# Tuning a nanobody against a Streptacidiphilus DUF317 protein

The surface covered by our nanobody, on a DUF317 domain-containing protein from Streptacidiphilus, was a patchwork of loops, helices and a little strand, mixing acidic side chains with prolines and tryptophan.

The target sequence: MLTDHEATAVLDLITRRGWAVVATPDGNVHGTSPDGRIYLAWLPEDPSAWSRGIIWDLHVRPEHGPGWRQEFGPDTPSTAVAAFLAALLAPVA

The starting nanobody: QVQLVESGGGLVQAEGSLRLSCLVSGDTFSNLRLGWYRQAPGKQREFVARISKSGITSYADSVRGRFTISKDNSKKTLYLQMGSLQPEDTAVYYCRLLSGPRYWGQGTQVTVSS

Predicted structure:
């Protein structure tokens, strides 16, 4: 199921960062960062997400400022999603 | 490795029907997310329809209600049933892998005459 490599770059990243990850029986995956500030869903089998053209749903509650979200569609490479997330998680220099 | 081969294109009169096929060779077909795209002369390639591993479908507004995407896991084949065809549907139709390396097929020409 997750062996198709589509989400691997993203899911490996959050697993290495210690996120809480839950896979639902229908094949969707939900992750929450350890500090609870970032939620990420991979929704390859969610009818509502597909009707909106979305496969990734990212919610961010930064320490300062308003929360925001970012969505990605099925045409977005998962490596690009991983790069976006990696940049978001990078330590402040 | 996955290869995608489209077939079923041709010349058809307006209001006619065609069924496109895409044979997918390689590993497990049922794990793949797949789609149909098209490119009309002088235009960018555009989304037509997509199907998830479990069979959840999505369509471009311009084809909703006229086209049906489906797949047959045992035959490793993706289908696009096109009905009520209009000259504006004239394009090269491409099968696309939406998982992994995002391969395209080589395309099949659909020409709809008025």
């Amino acid at each position: 199921m997750l062996t198709d490599h589509e989400a691997t770059a993203v899911l490996d990243l959050i697993t290495r960062r210690g996120w809480a990850v839950v896979a639902t029986p229908d094949g969707n995956v939900h992750g929450t960062s350890p500090d609870g500030r970032i939620y990420l869903a991979w929704l390859p089998e969610d009818p509502s997400a597909w009707s909106r053209g979305i496969i990734w749903d990212l919610h961010v509650r930064p320490e300062h400022g308003p929360g925001w979200r970012q969505e990605f569609g099925p045409d977005t490479p998962s490596t690009a999603v991983a790069a976006f997330l990696a940049a978001l998680l990078a330590p402040v220099a | 490795q996955v290869q995608l081969v489209e077939s079923g294109g041709g010349l058809v009169q307006a209001e006619g029907s065609l069924r496109l096929s895409c044979l997918v060779s390689g590993d497990t077909f049922s794990n793949l997310r797949l789609g149909w795209y098209r490119q009309a002369p002088g235009k960018q390639r555009e989304f037509v329809a997509r199907i998830s591993k479990s069979g959840i479908t999505s369509y471009a507004d311009s084809v909703r209600g006229r086209f049906t995407i489906s797949k047959d896991n045992s035959k490793k084949t993706l289908y696009l049933q096109m009905g009520s065809l209009q000259p504006e549907d004239t394009a090269v139709y491409y099968c696309r892998l939406l998982s992994g390396p995002r391969y395209w097929g080589q395309g099949t020409q659909v020409t709809v005459s008025s």

Every structure here was computed, and every change in binding was a model's estimate for that variant, never a measurement. Numbering ran sequentially along each chain, without an antibody scheme.

At the outset, the binder's CDR2 lay against target Glu45, Pro47 and Trp50. Binder Arg33 and Arg102 paired with target Glu6, and binder Arg50 and Arg96 with target Asp75. Each step made one or more replacements in the parent sequence, the best nanobody so far.

## Step 1. Position 52

Where p.Ser52Asp was made in CDR2, predicted affinity slipped. The serine had hydrogen-bonded to target Glu45 and rested on Trp50, whereas the variant could not be placed reliably. A negative charge beside that glutamate was probably unwelcome, and serine stayed.

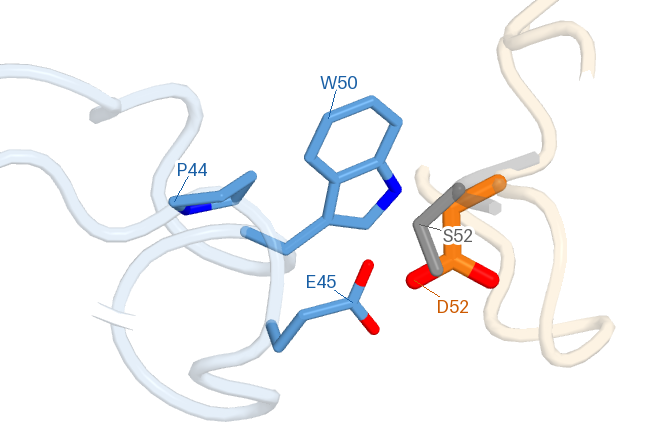
The p.Ser52Asp site with target Pro44, Glu45 and Trp50, showing the old side chain in gray, the new in orange and target residues in blue. Throughout, dashed lines are the polar contacts of just the one model drawn; some don't hold up in repeat predictions, and the text doesn't count them.

## Step 2. Positions 31, 56 and 99

The variant with p.Asn31Lys, p.Ile56Phe and p.Ser99Asn, one replacement per CDR, was predicted to gain affinity. Phe56 kept isoleucine's contacts with target Glu45, Pro47 and Trp50 and added Asp46, while Lys31 and Asn99 only grazed the target's N-terminal stretch.

The pose shifted: binder Lys53 found the backbone of target Asp26, and binder Arg96 and Arg102 lost their salt bridges. No single replacement could claim the gain, and all three entered the parent sequence.

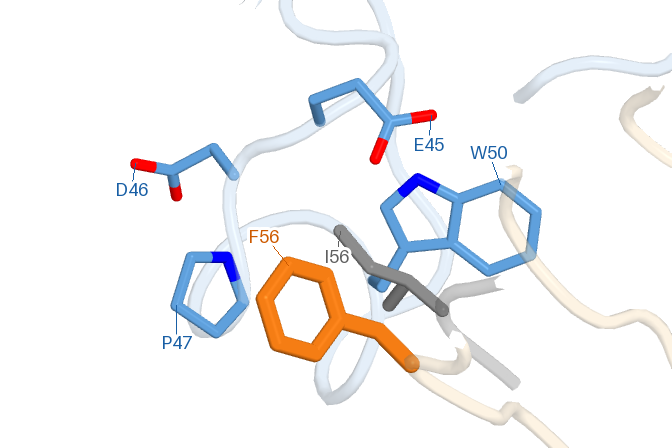
The p.Ile56Phe site with target Glu45, Asp46, Pro47 and Trp50.

## Step 3. Position 56

What p.Phe56Trp did to predicted binding was essentially nothing. The larger ring still covered target Glu45, Pro47 and Trp50 but missed Asp46, and binder Arg96 regained target Asp75. Extra bulk apparently bought little, so phenylalanine remained.

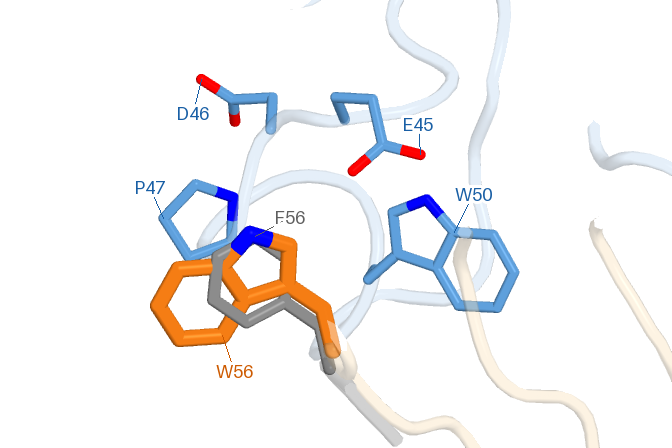
The p.Phe56Trp site with target Glu45, Asp46, Pro47 and Trp50.

## Step 4. Position 52

With p.Ser52Asn, computed affinity rose. Serine in this parent had simply leaned on target Trp50; asparagine also packed against Glu45 and hydrogen-bonded to the Pro44 backbone. Binder Phe56 traded its contacts with target Glu45 and Asp46 for a backbone bond to Trp50.

Asparagine is shaped like aspartate but is neutral and donates hydrogen bonds, which plausibly explained their opposite outcomes. It joined the parent sequence.

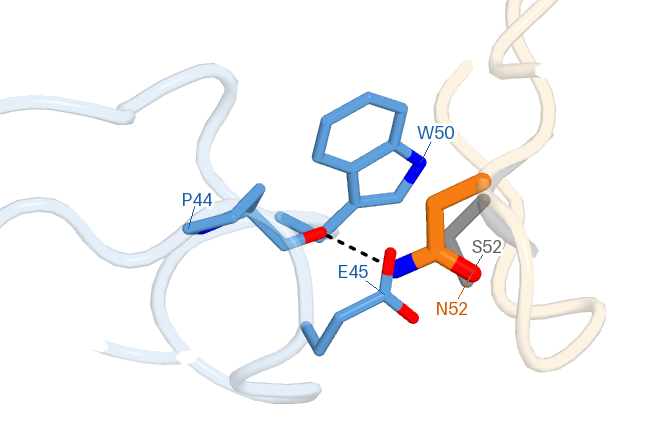
The p.Ser52Asn site with target Pro44, Glu45 and Trp50.

## Step 5. Position 53

Where p.Lys53Asn was made in CDR2, modelled affinity dropped sharply. Both residues packed against target Glu45 and bonded to it through their backbone, so the contacts offered no explanation. Losing a positive charge near an acidic surface may have mattered. Lysine stayed.

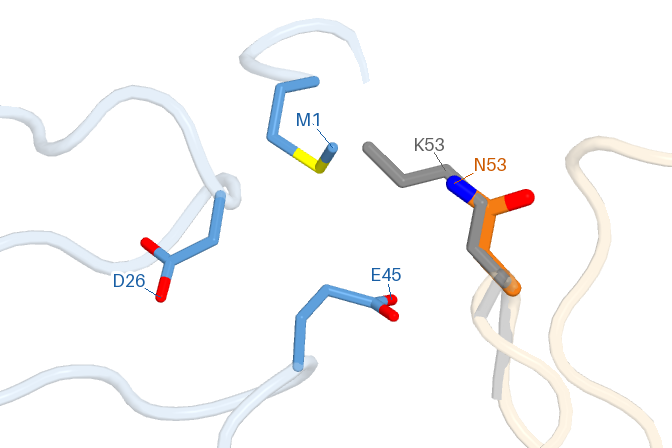
The p.Lys53Asn site with target Met1, Asp26 and Glu45.

## Step 6. Position 53

The p.Lys53Arg variant was expected to keep the affinity of the parent sequence. Arginine made the same contacts with target Glu45. Together with the previous step, this suggested a preference for a long, positive side chain. Lysine was retained.

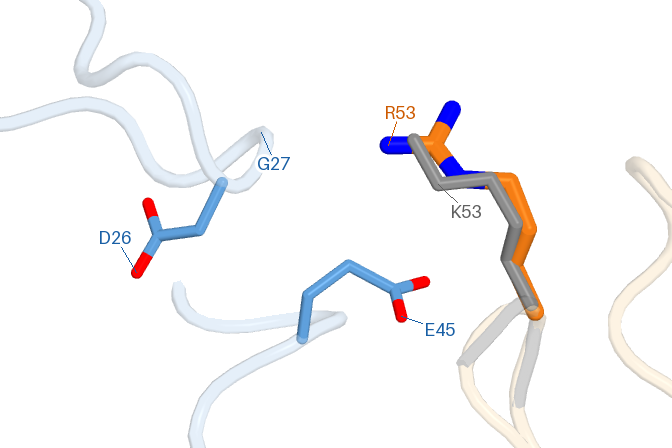
The p.Lys53Arg site with target Asp26, Gly27 and Glu45.

## Step 7. Position 33

What p.Arg33Tyr did to predicted binding was reduce it greatly. This CDR1 arginine had by now formed salt bridges with target Asp4 and Glu45 while lying against Trp42, Pro44 and Trp50. Tyrosine touched target Glu6, Pro44 and Trp50 and hydrogen-bonded to Glu45, but could not supply salt bridges. The pose moved, binder Arg50 lost target Asp75, and the replacement was discarded.

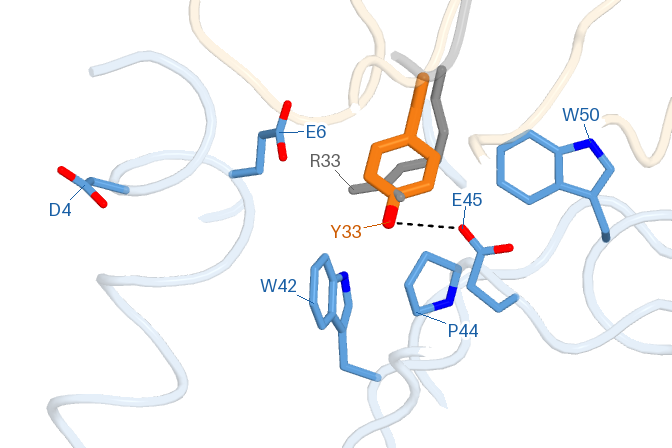
The p.Arg33Tyr site with target Asp4, Glu6, Trp42, Pro44, Glu45 and Trp50.

## Step 8. Positions 31, 52 and 99

With the reversions p.Lys31Asn, p.Asn52Ser and p.Asn99Ser, computed affinity fell. Ser52 hydrogen-bonded to target Glu45 but gave up the Pro44 backbone, and Ser99 let go of target Asp4. Position 31 made no lasting contact either way. The loss agreed with step 4, though it could not be assigned to position 52 alone. The parent sequence stood.

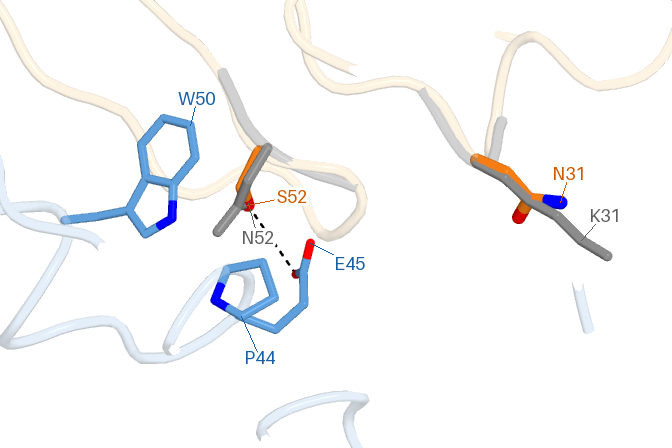
The p.Asn52Ser and p.Lys31Asn sites with target Pro44, Glu45 and Trp50.

## Step 9. Position 51

Where p.Ile51Leu was made in CDR2, predicted affinity was preserved. Either isomer only brushed target Trp50, so there was probably little to gain or lose. Isoleucine stayed.

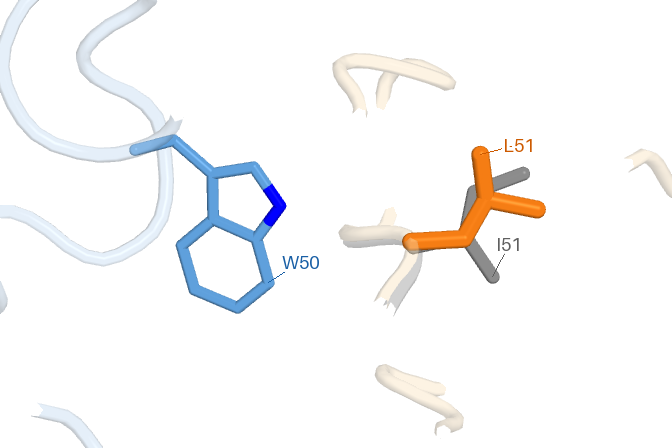
The p.Ile51Leu site with target Trp50.

## Step 10. Position 33

The p.Arg33Lys variant was predicted to lose much of its affinity. Where arginine had linked target Asp4 and Glu45, lysine yielded no dependable binding pose. Charge alone therefore seemed insufficient: arginine's flat guanidinium group can both bridge carboxylates and lie against rings. Arginine stayed.

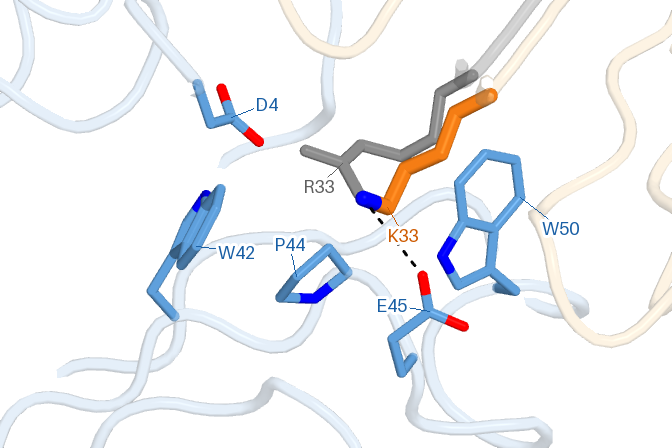
The p.Arg33Lys site with target Asp4, Trp42, Pro44, Glu45 and Trp50.

## Step 11. Position 100

What p.Gly100Asp did to modelled binding was improve it. The CDR3 glycine had only skimmed target Glu6. Aspartate settled against target His5, and neighbouring binder Asn99 gained a hydrogen bond to target Asp4. The histidine may have suited an acid, or replacing glycine may have steadied the loop. Asp100 was carried forward.

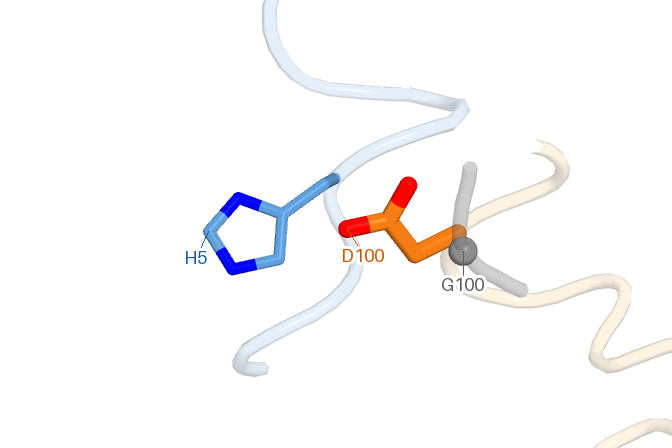
The p.Gly100Asp site with target His5.

## Step 12. Positions 56, 58 and 99

With p.Phe56Asn, p.Ser58Ala and p.Asn99Ser, predicted affinity stayed about where it was. Asn56 still met target Pro47, and it and Ala58 both touched Trp50. Ser99 lost target Asp4 but kept the backbone bonds to His5 and Glu6. Binder Arg50 swapped target Asp75 for the Trp50 backbone.

These positions seemed tolerant, although gains and losses could have cancelled. The parent sequence was unchanged.

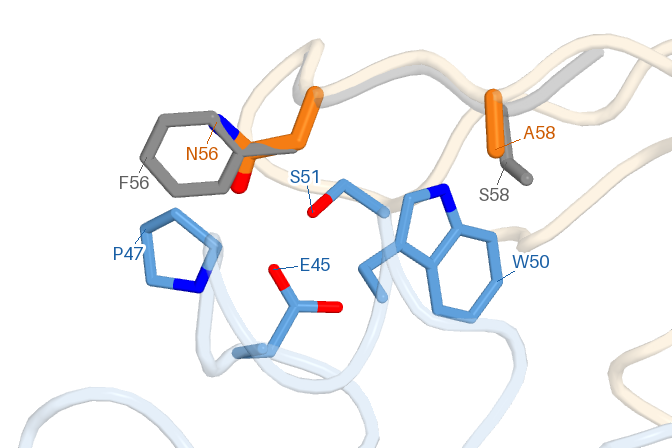
The p.Phe56Asn and p.Ser58Ala sites with target Glu45, Pro47, Trp50 and Ser51.

## Step 13. Position 101

Where p.Pro101Leu was made in CDR3, computed affinity climbed steeply. Proline had only packed against target Glu6. Leucine kept that contact, reached Asp75 and added a backbone hydrogen bond to Glu6. Proline has no backbone NH to donate, so restoring one was a likely benefit.

Binder Arg33 also gained target Ile55, and binder Arg102 met target His5, although binder Asp100 now sat near the like-charged target Glu6. Leu101 joined the parent sequence.

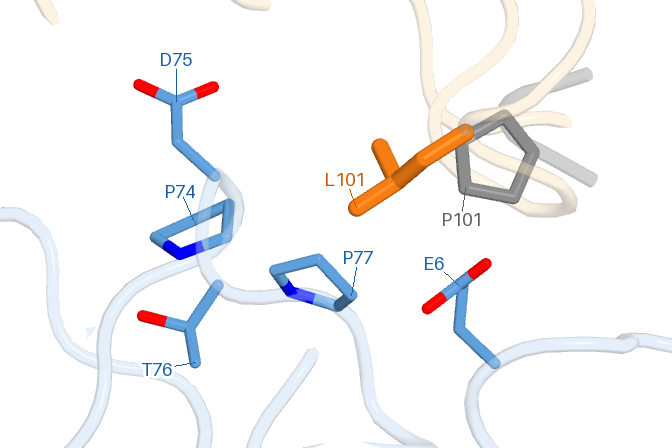
The p.Pro101Leu site with target Glu6, Pro74, Asp75, Thr76 and Pro77.

## Step 14. Positions 57, 58 and 99

The variant with p.Thr57Tyr, p.Ser58Gln and p.Asn99Arg was expected to lose a great deal of affinity. In CDR2, position 57 remained peripheral, and Gln58 merely grazed target Trp50, where serine had packed. Arg99 touched target Glu6 but lacked asparagine's hydrogen bonds to Asp4, His5 and Glu6. The blame could not be divided, and none was kept.

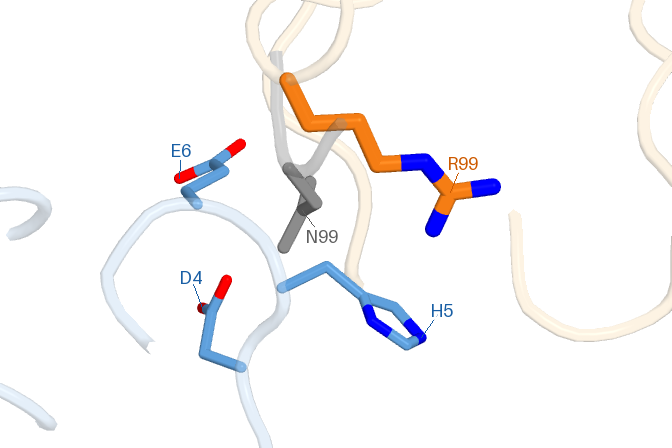
The p.Asn99Arg site with target Asp4, His5 and Glu6.

## Step 15. Position 99

What p.Asn99Tyr alone did to predicted binding was reduce it severely. Tyrosine lay against target Glu6, Ile55 and Pro74, abandoning asparagine's hydrogen bonds. Binder Asp100 lost target His5, and binder Leu101 lost its bond to target Glu6. Since serine had preserved the backbone pairing and arginine had not, bulk probably disrupted the loop's fit. Asparagine stayed.

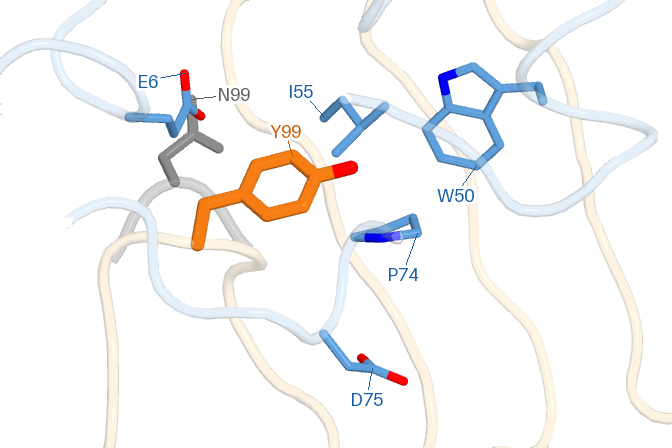
The p.Asn99Tyr site with target Glu6, Trp50, Ile55, Pro74 and Asp75, with the old binder laid onto the new pose.

## Step 16. Positions 33, 54 and 100

With p.Arg33Lys, p.Ser54Asn and p.Asp100Ile, modelled affinity fell heavily. The original residues had engaged target Asp4, Glu45 and His5, respectively, but the variant had no trustworthy pose. Lys33 had done similar damage alone in step 10, so we learned little about the other two. All were dropped.

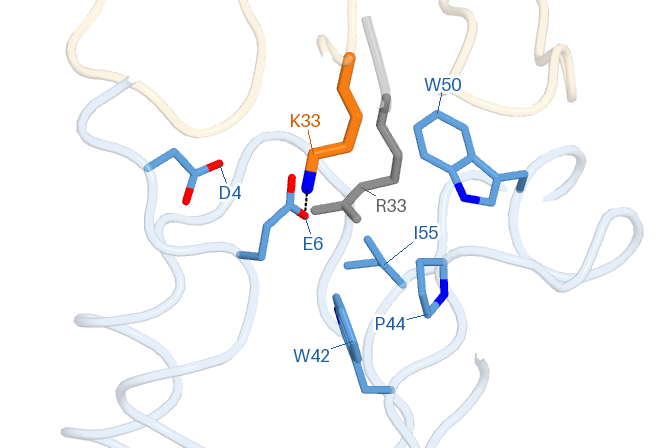
The p.Arg33Lys site with target Asp4, Glu6, Trp42, Pro44, Trp50 and Ile55.

## Step 17. Positions 51, 52 and 56

Where p.Ile51Val, p.Asn52Phe and p.Phe56Tyr were made together, predicted affinity plunged. Val51 made no lasting contact. Phe52 spread over target Glu45, Asp46, Pro47 and Trp50 without asparagine's bond to Pro44, while Tyr56 kept only Pro47. Binder Arg33 lost target Trp42, Trp50 and Ile55. Crowding in CDR2 was a plausible cause, though no replacement was isolated. The parent sequence stood.

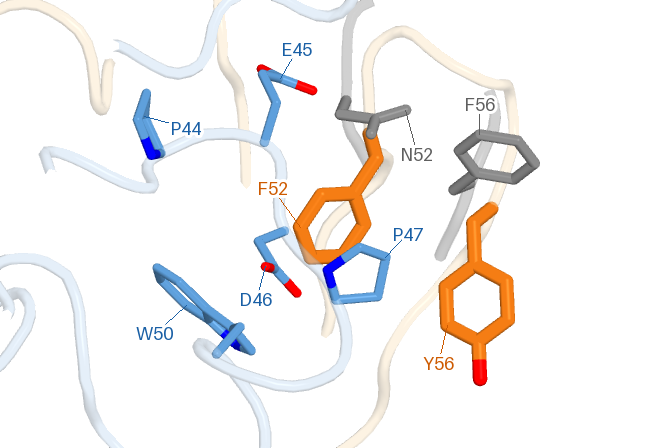
The p.Asn52Phe and p.Phe56Tyr sites with target Pro44, Glu45, Asp46, Pro47 and Trp50, with the old binder laid onto the new pose.

## What this target wanted

The best design was the one from step 13: QVQLVESGGGLVQAEGSLRLSCLVSGDTFSKLRLGWYRQAPGKQREFVARINKSGFTSYADSVRGRFTISKDNSKKTLYLQMGSLQPEDTAVYYCRLLNDLRYWGQGTQVTVSS

It carried p.Asn31Lys, p.Ser52Asn, p.Ile56Phe, p.Ser99Asn, p.Gly100Asp and p.Pro101Leu. Its interface was modelled with confidence, and its predicted binding far exceeded the starting nanobody's.

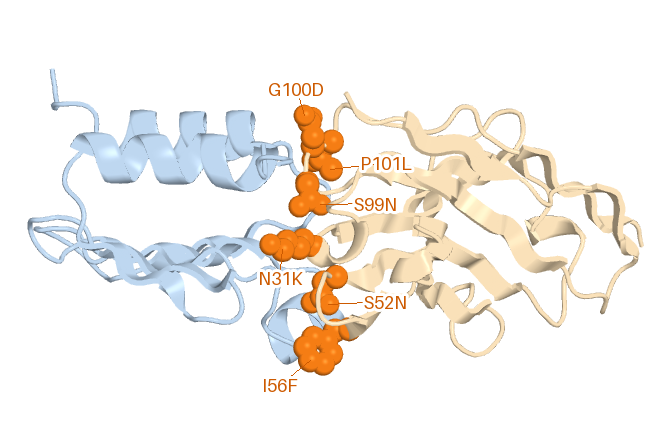
The final complex, with the target pale blue, the binder pale orange and side chains that differ from the start as orange spheres.

The predictions favored arginine specifically at binder position 33, pairing with target Asp4 and packing against Trp42, Pro44, Trp50 and Ile55. In CDR2, they favored asparagine at 52 to reach the target's Pro44 backbone, and lysine or arginine at 53, near target Asp26 and Glu45. Binder positions 51, 56 and 58 appeared more forgiving. Binder Ser54 bonded to target Glu45, and binder Tyr37, Arg50 and Arg96 held target Asp75, but none was tested alone.

In CDR3, the predictions favored a compact polar residue at 99, aspartate at 100 and leucine at 101, fitting the loop against target Asp4, His5 and Glu6. They argued against tyrosine or lysine at binder position 33, an acid at 52, loss of the long positive side chain at 53, bulk at 99 and proline at 101.